The binder covers a patch of strands and adjoining loops on a DUF4399 domain-containing protein from Limnohabitans sp., a surface where hydrophobic side chains sit among charged ones. The binder is a nanobody, numbered sequentially along its chain. All structures here, and all verdicts on whether binding rises, falls or holds, come from computation rather than measurement.

Target: MMNISAATVLLAATGFASTALAQTGSVKLVSPIDGAMLDAPGPIQVVYEVVSGPKVDHVHLYVDGKETAVLREARGTHNLKPLSSGAHEVCIKAVTRAHVPTGLEQCNKITVQ

Starting nanobody: QVQLVETGGGLVQAGGSLRLSCAASGNISSFYFMGWYRQAPGKQRELVAAIFSDGGTLYADSVQGRFTISRDNAKNAVYLQMNSLTPEDTAVYFCNAIIMLRRGSGLPKDYWGQGTQVTVSS

Backbone model:
């Protein structure tokens, strides 16, 4: 029947929309999309978009937790070095002008086969 | 079931122009990204031009000022006007779109056309 414990859903409101409303920038890791299956070894071109806000100045690019680039354009591409076969994680993480992390990020998991 | 249909490729002399078109069919809710990639023989596929959901654009350095991307949202189409072509522009050009389907999983998906050949003779 139904039985969503609606009380459970309502308690998630304590996480406060106010923190979400404080962020006026955004980051998007456009390509490779999350879940992408990439063929054969070779360069992977990252396509990204950053919408600046009060604290969001630019992004840093991470592959498998390791910073590989500083990306300063609102929209751009970056060619990764070839990745080994298997699962990888690609993230862009927004920072202030002083390179202080903002907490705003997007990570996509990809598979090289 | 989205199809991307590319047209406008062909043979042109250096200094000439071509206009590529890519139309997307299907029950599309929104476009996150539309763009053109190209791949020359023995080269890696590279982004040439893109238009984002907010209308902003991105161009590869090698085509900046010569190529113009535009979009017709009513037709679900993207266009690439290519001017001042050189033999270095010879490649297969692929349309790419990241699309949210109206009746899909609610997640955007990556779609590619079959490619259209552009050949620039000197």
């Amino acid at each position: 029947m139904m039985n969503i414990s609606a009380a459970t859903v309502l308690l998630a409101a304590t996480g406060f929309a106010s923190t979400a409303l404080a962020q006026t920038g955004s980051v998007k890791l456009v390509s490779p999309i999350d879940g992408a299956m990439l063929d054969a070894p070779g360069p992977i071109q990252v396509v990204y978009e950053v919408v600046s806000g009060p604290k969001v100045d630019h992004v840093h690019l991470y592959v498998d937790g390791k910073e590989t680039a500083v990306l300063r354009e609102a929209r751009g591409t970056h060619n990764l070095k070839p990745l080994s076969s298997g699962a990888h994680e690609v993230c862009i993480k927004a920072v202030t002008r002083a390179h202080v992390p903002t907490g705003l990020e997007q990570c996509n998991k990809i598979t090289v086969q | 079931q989205v199809q991307l249909v590319e047209t406008g490729g062909g043979l042109v002399q250096a200094g000439g122009s071509l206009r590529l078109s890519c139309a997307a069919s299907g029950n599309i809710s929104s476009f996150y990204f539309m763009g053109w990639y190209r791949q020359a023989p023995g080269k890696q596929r590279e982004l040439v031009a893109a238009i984002f959901s907010d209308g902003g654009t991105l161009y590869a350095d090698s085509v900046q000022g010569r190529f113009t991307i535009s979009r017709d949202n009513a037709k679900n189409a993207v266009y690439l006007q290519m001017n001042s072509l050189t033999p270095e522009d010879t490649a297969v050009y692929f349309c790419n779109a990241i699309i949210m389907l109206r009746r899909g999983s609610g997640l955007p998906k990556d779609y590619w056309g079959q490619g259209t050949q552009v050949t620039v003779s000197s």

At the outset, the nanobody's F33, F52 and I98 gather around the target's V30, while its D54 forms a salt bridge with the target's R75. Below, substituted residues always belong to the nanobody, and the residues they touch belong to the target.

## Around I33

In CDR2, S53 grazes K28; in CDR3, I98 packs against V30 and I33, and D110 against I33. What do S53->E, I98->L and D110->V do together? They are expected to hurt badly. The variant has no reliable pose, so contacts cannot identify a culprit.

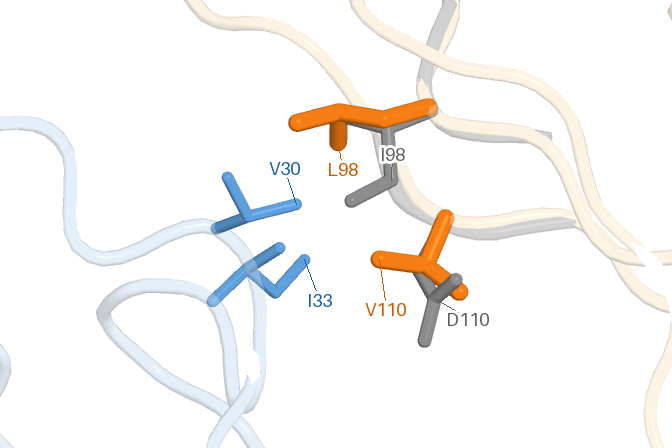
I98->L and D110->V on the parent's pose near V30 and I33, with old side chains gray, new ones orange and target residues blue. Only one of the repeated predictions is pictured each time, with dashes for its possible hydrogen bonds; the text follows the consensus of the predictions, so the two can differ.

## Two aspartates

D54 pairs with R75 but lies near the like-charged E49, G56 brushes R75, and D110 rests on I33. How do D54->Y, G56->N and D110->Y fare? The variant is expected to hurt greatly. Its placement is uncertain; tyrosine cannot make the salt bridge, which may contribute.

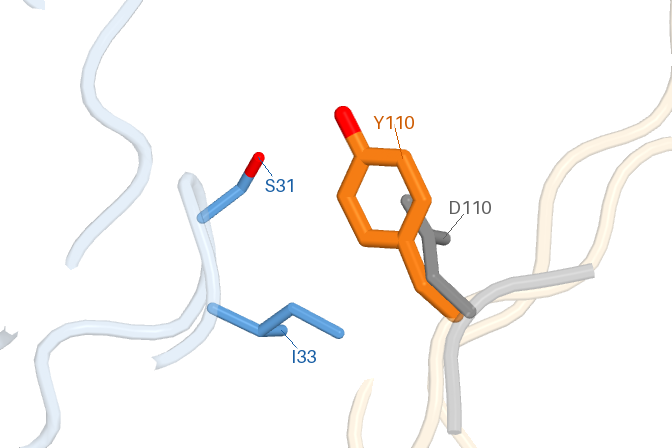
D110->Y beside S31 and I33.

## Beside R75

What about Y32->Q, G56->Q and L58->E? Y32, in CDR1, skims K28, G56 skims R75, and L58 lies against R75 and G76. A large loss of binding is expected. No dependable pose emerges, so an acid near arginine is no guarantee of a predicted gain.

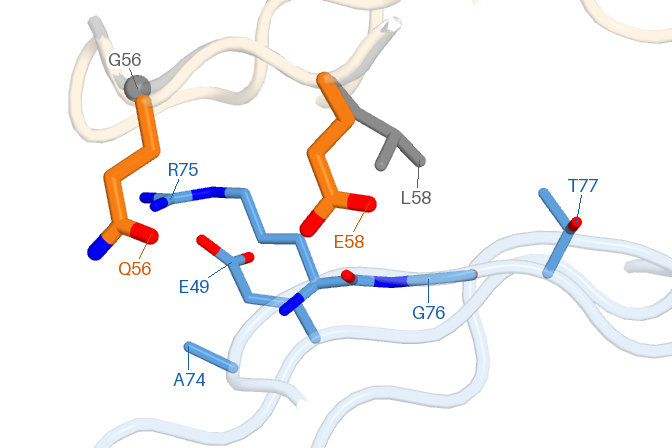
L58->E and G56->Q on the parent's pose near E49, R75 and G76.

## Rings and an amide

L58 covers R75 and G76, I98 covers V30 and I33, and P108 just reaches I33. Do L58->F, I98->N and P108->F suit these places? The set is expected to hurt severely. The complex is unresolved, though a polar amide plausibly suits that hydrophobic spot poorly.

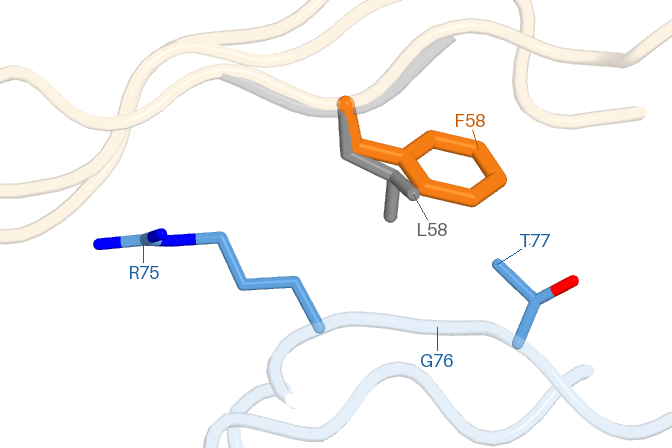
L58->F on the parent's pose near R75, G76 and T77.

## Smaller hydrophobes

F33 packs against V30 and V47, and I98 against V30 and I33. What follows from F33->L and I98->V? These too are expected to hurt badly, leaving no trustworthy pose. Both stay hydrophobic but shrink, perhaps leaving V30 poorly covered.

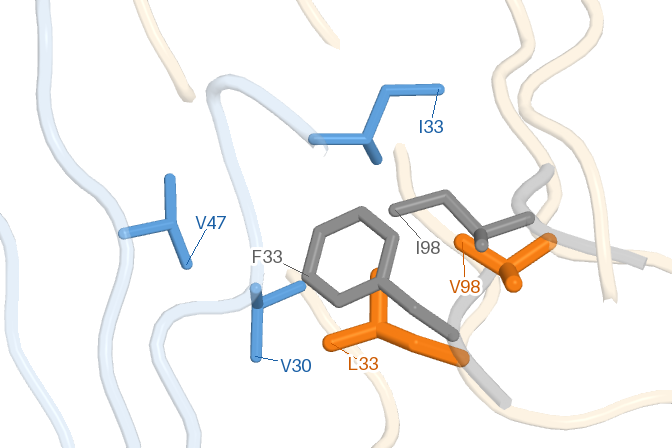
F33->L and I98->V on the parent's pose near V30, I33 and V47.

## Moving charges

How does the interface take T57->E, K109->F and D110->I? T57 grazes R75, K109 grazes I33, and D110 packs against I33. The expected harm is large. No convincing pose remains to explain it, but adding hydrophobic groups near I33 does not suffice here.

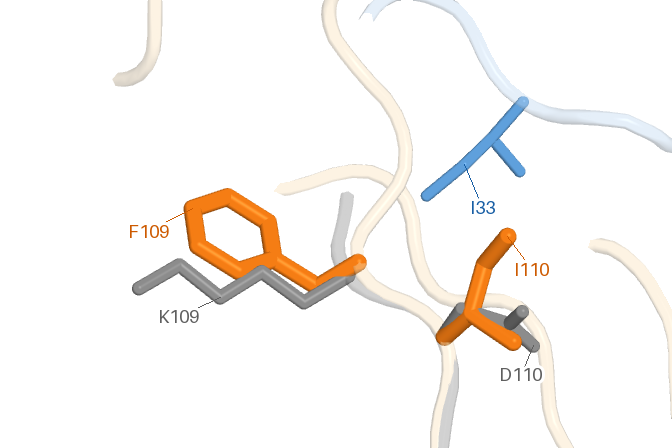
D110->I and K109->F on the parent's pose beside I33.

## Lysine and glutamate

L107 has no lasting target contact, while D110 leans on I33. What happens with L107->K and D110->E? The pair is expected to help, and this variant becomes the parent sequence.

K107 forms a salt bridge with the target's D34. E110 only brushes S31 and I33, and the nanobody's L47 loses its packing on T77. The new charge pair is the likeliest source of the gain, although neither substitution is tested alone.

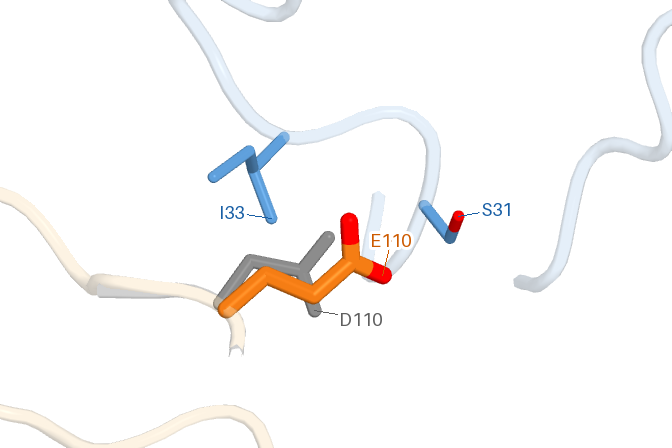
D110->E beside S31 and I33.

## Longer side chains

D54 still pairs with R75, G56 grazes it, and E110 grazes S31 and I33. Is there room for D54->E, G56->L and E110->W? They are expected to hurt greatly. Every side chain grows, so crowding is possible, but there is no firm pose to confirm it.

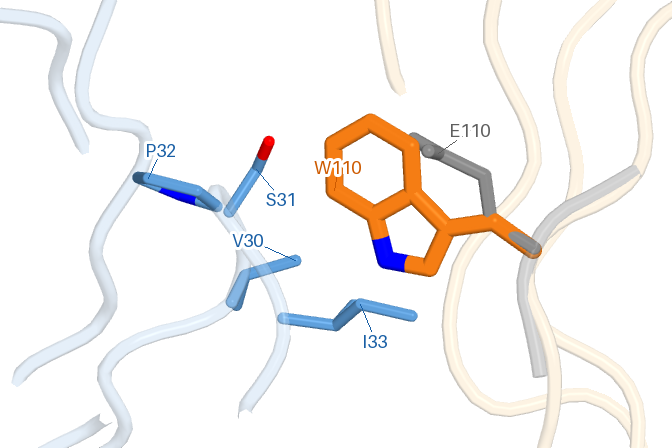
E110->W on the parent's pose near S31, P32 and I33.

## Trimming two isoleucines

I98 sits on V30 and I33, whereas I99 makes no stable contact. What comes of I98->A and I99->V? This variant is expected to hurt badly. Neither new residue holds a target contact, suggesting that the lost packing matters when nothing replaces it.

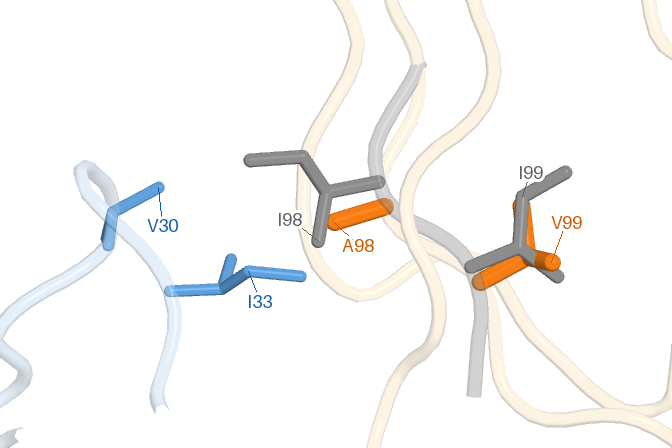
I98->A and I99->V near V30 and I33.

## Changing shapes

What do S53->Y, L58->I and I98->P bring? S53 lies at the edge of K28, L58 against R75 and G76, and I98 against V30 and I33. A steep drop in binding is expected, with no credible pose. Proline removes a backbone hydrogen-bond donor and may distort CDR3, but the cause is unresolved.

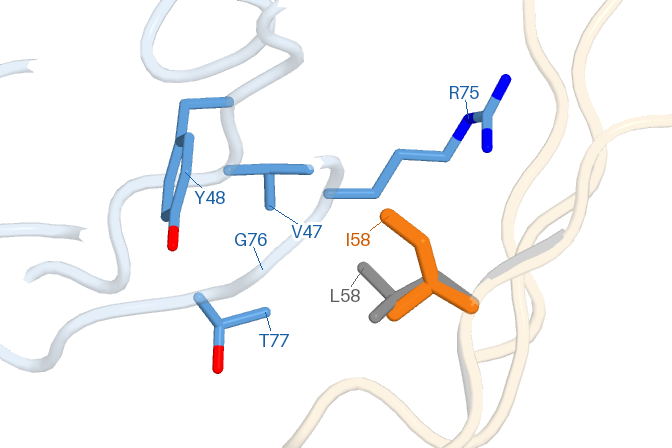
L58->I on the parent's pose near R75, G76 and T77.

## Away from the contacts

I99, R103 and G106 have no persistent target contact. Do I99->V, R103->P and G106->N matter? Together they are expected to help, and all three enter the parent sequence.

None gains a lasting contact, though the nanobody's L47 regains T77. Contacts explain little here; adding proline and removing glycine may restrain the loop in a useful shape.

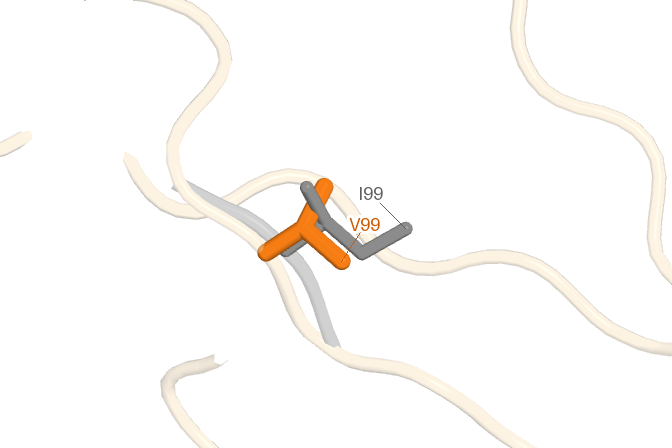
I99->V, with no target residue close enough to draw.

## Two phenylalanines and an isoleucine

F31 has no regular partner, F33 covers V30 and V47, and I98 covers V30 and I33. Where do F31->M, F33->L and I98->S lead? They are expected to hurt severely.

The nanobody adopts a different pose. L33 packs against K28 and E49 and makes a backbone hydrogen bond to K28, S98 also hydrogen-bonds to K28, and M31 stays free. The new polar contacts apparently cannot replace the hydrophobic packing.

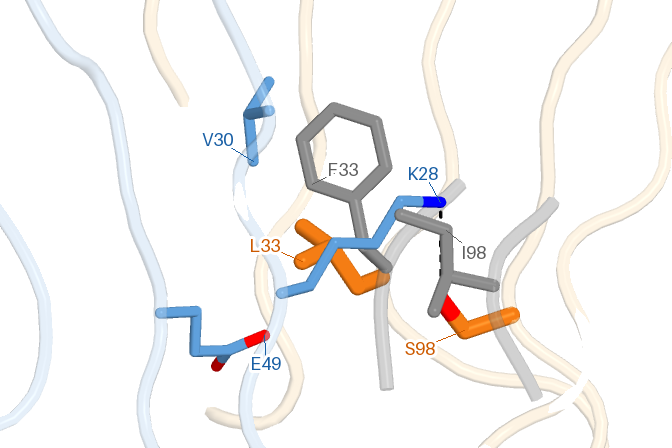
F33->L and I98->S near K28, V30 and E49, with the parent laid onto the new pose.

## Three smaller residues

Y32 now packs against K28 and V30, T57 brushes R75, and I98 packs against V30 and I33. How do Y32->L, T57->S and I98->A compare? They are expected to hurt.

The pose changes: L32 barely reaches S26 and E49, A98 meets K28, and S57 still brushes R75. Positions 32 and 98 both leave V30, which probably loosens the interface.

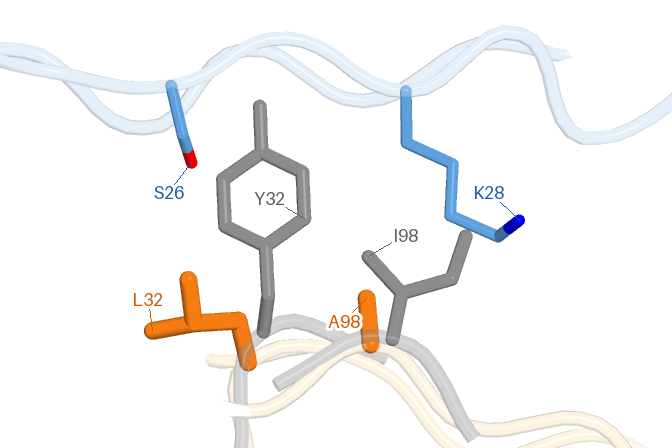
Y32->L and I98->A near S26 and K28, with the parent laid onto the new pose.

## Redistributing bulk in CDR3

I98 lies on V30 and I33, L101 has no settled contact, and P108 grazes I33. What is the effect of I98->A, L101->V and P108->L? The combination is expected to help, and it becomes the parent sequence.

A98 only skims V30 and V101 stays free, but L108 packs against K28 and V30. The nanobody's Y32 gains a hydrogen bond to E49, and its S105 and N106 gain backbone hydrogen bonds to K28 and Q106. Meanwhile, its F52 leaves V30 and V47, and its S53 loses a hydrogen bond to K28.

Why does alanine fare differently this time? Leucine plausibly takes over the covering of V30, a replacement that the earlier I98->A variants lack.

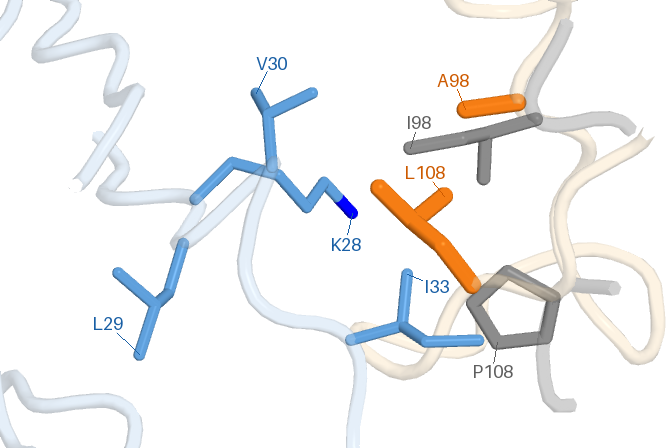
P108->L and I98->A near K28, V30 and I33.

## Within CDR2

F52 packs against E49 and R75, and G56 grazes R75. What do F52->V and G56->D offer? They are expected to hurt greatly, and the pose becomes unreliable. Valine may be too short to replace the ring, or the turn may need glycine.

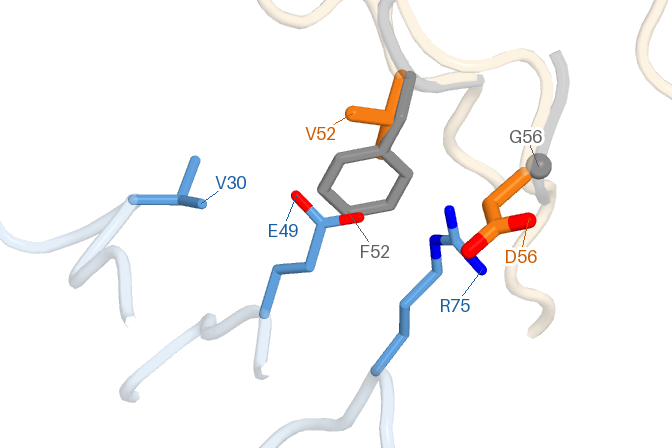
F52->V and G56->D on the parent's pose near V30, E49 and R75.

## Three glutamines

L58 rests on R75 and G76, and L108 on K28 and V30. K107 packs and pairs with D34, and hydrogen-bonds to the target's N108 and C107 backbone. How do L58->Q, K107->Q and L108->Q fare? The expected damage is large, with no secure pose. Glutamine offers neither lysine's charge nor leucine's nonpolar tip, so several contacts may fail together.

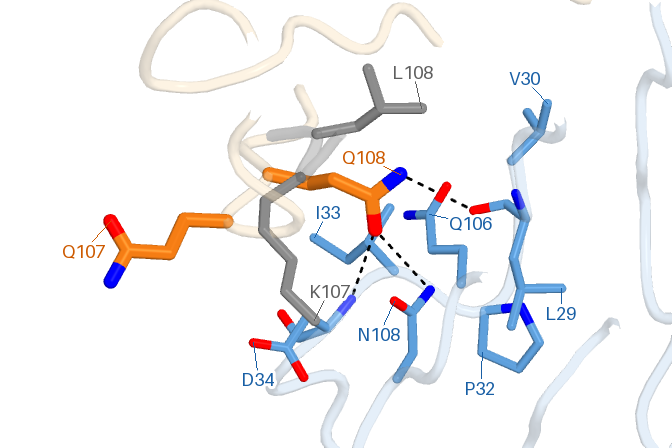
L108->Q and K107->Q near V30, D34 and N108.

## What the target wants

The best design carries I98->A, I99->V, L101->V, R103->P, G106->N, L107->K, P108->L and D110->E. It is predicted to bind far better than the start, with a confidently modelled interface.

Best design: QVQLVETGGGLVQAGGSLRLSCAASGNISSFYFMGWYRQAPGKQRELVAAIFSDGGTLYADSVQGRFTISRDNAKNAVYLQMNSLTPEDTAVYFCNAAVMVRPGSNKLKEYWGQGTQVTVSS

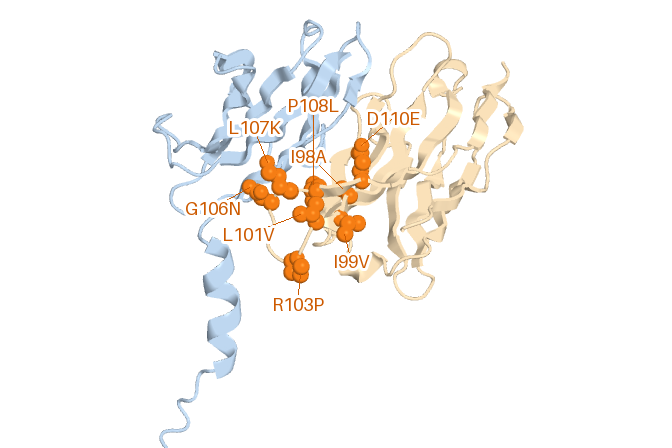
The final complex, with the target pale blue, the nanobody pale orange and side chains that differ from the start as orange spheres.

The predictions favor hydrophobic cover for the target's V30, supplied by the nanobody's Y32, F33 and L108, with F33 and framework L47 also covering V47. They favor complementary charges alongside: the nanobody's K107 against D34, and its D54 against R75, which its F52 and L58 also pack against. Backbone hydrogen bonds from the nanobody's L47, S105 and N106 add support, while its Q44 rests on P43 and its E110 on I33.

They disfavor shrinking the side chains over V30 without a replacement, putting hydrophobic or aromatic residues at nanobody position 110, and replacing its G56 or L58. Since every variant combines substitutions, these preferences are inferences about groups of changes rather than verdicts on single residues.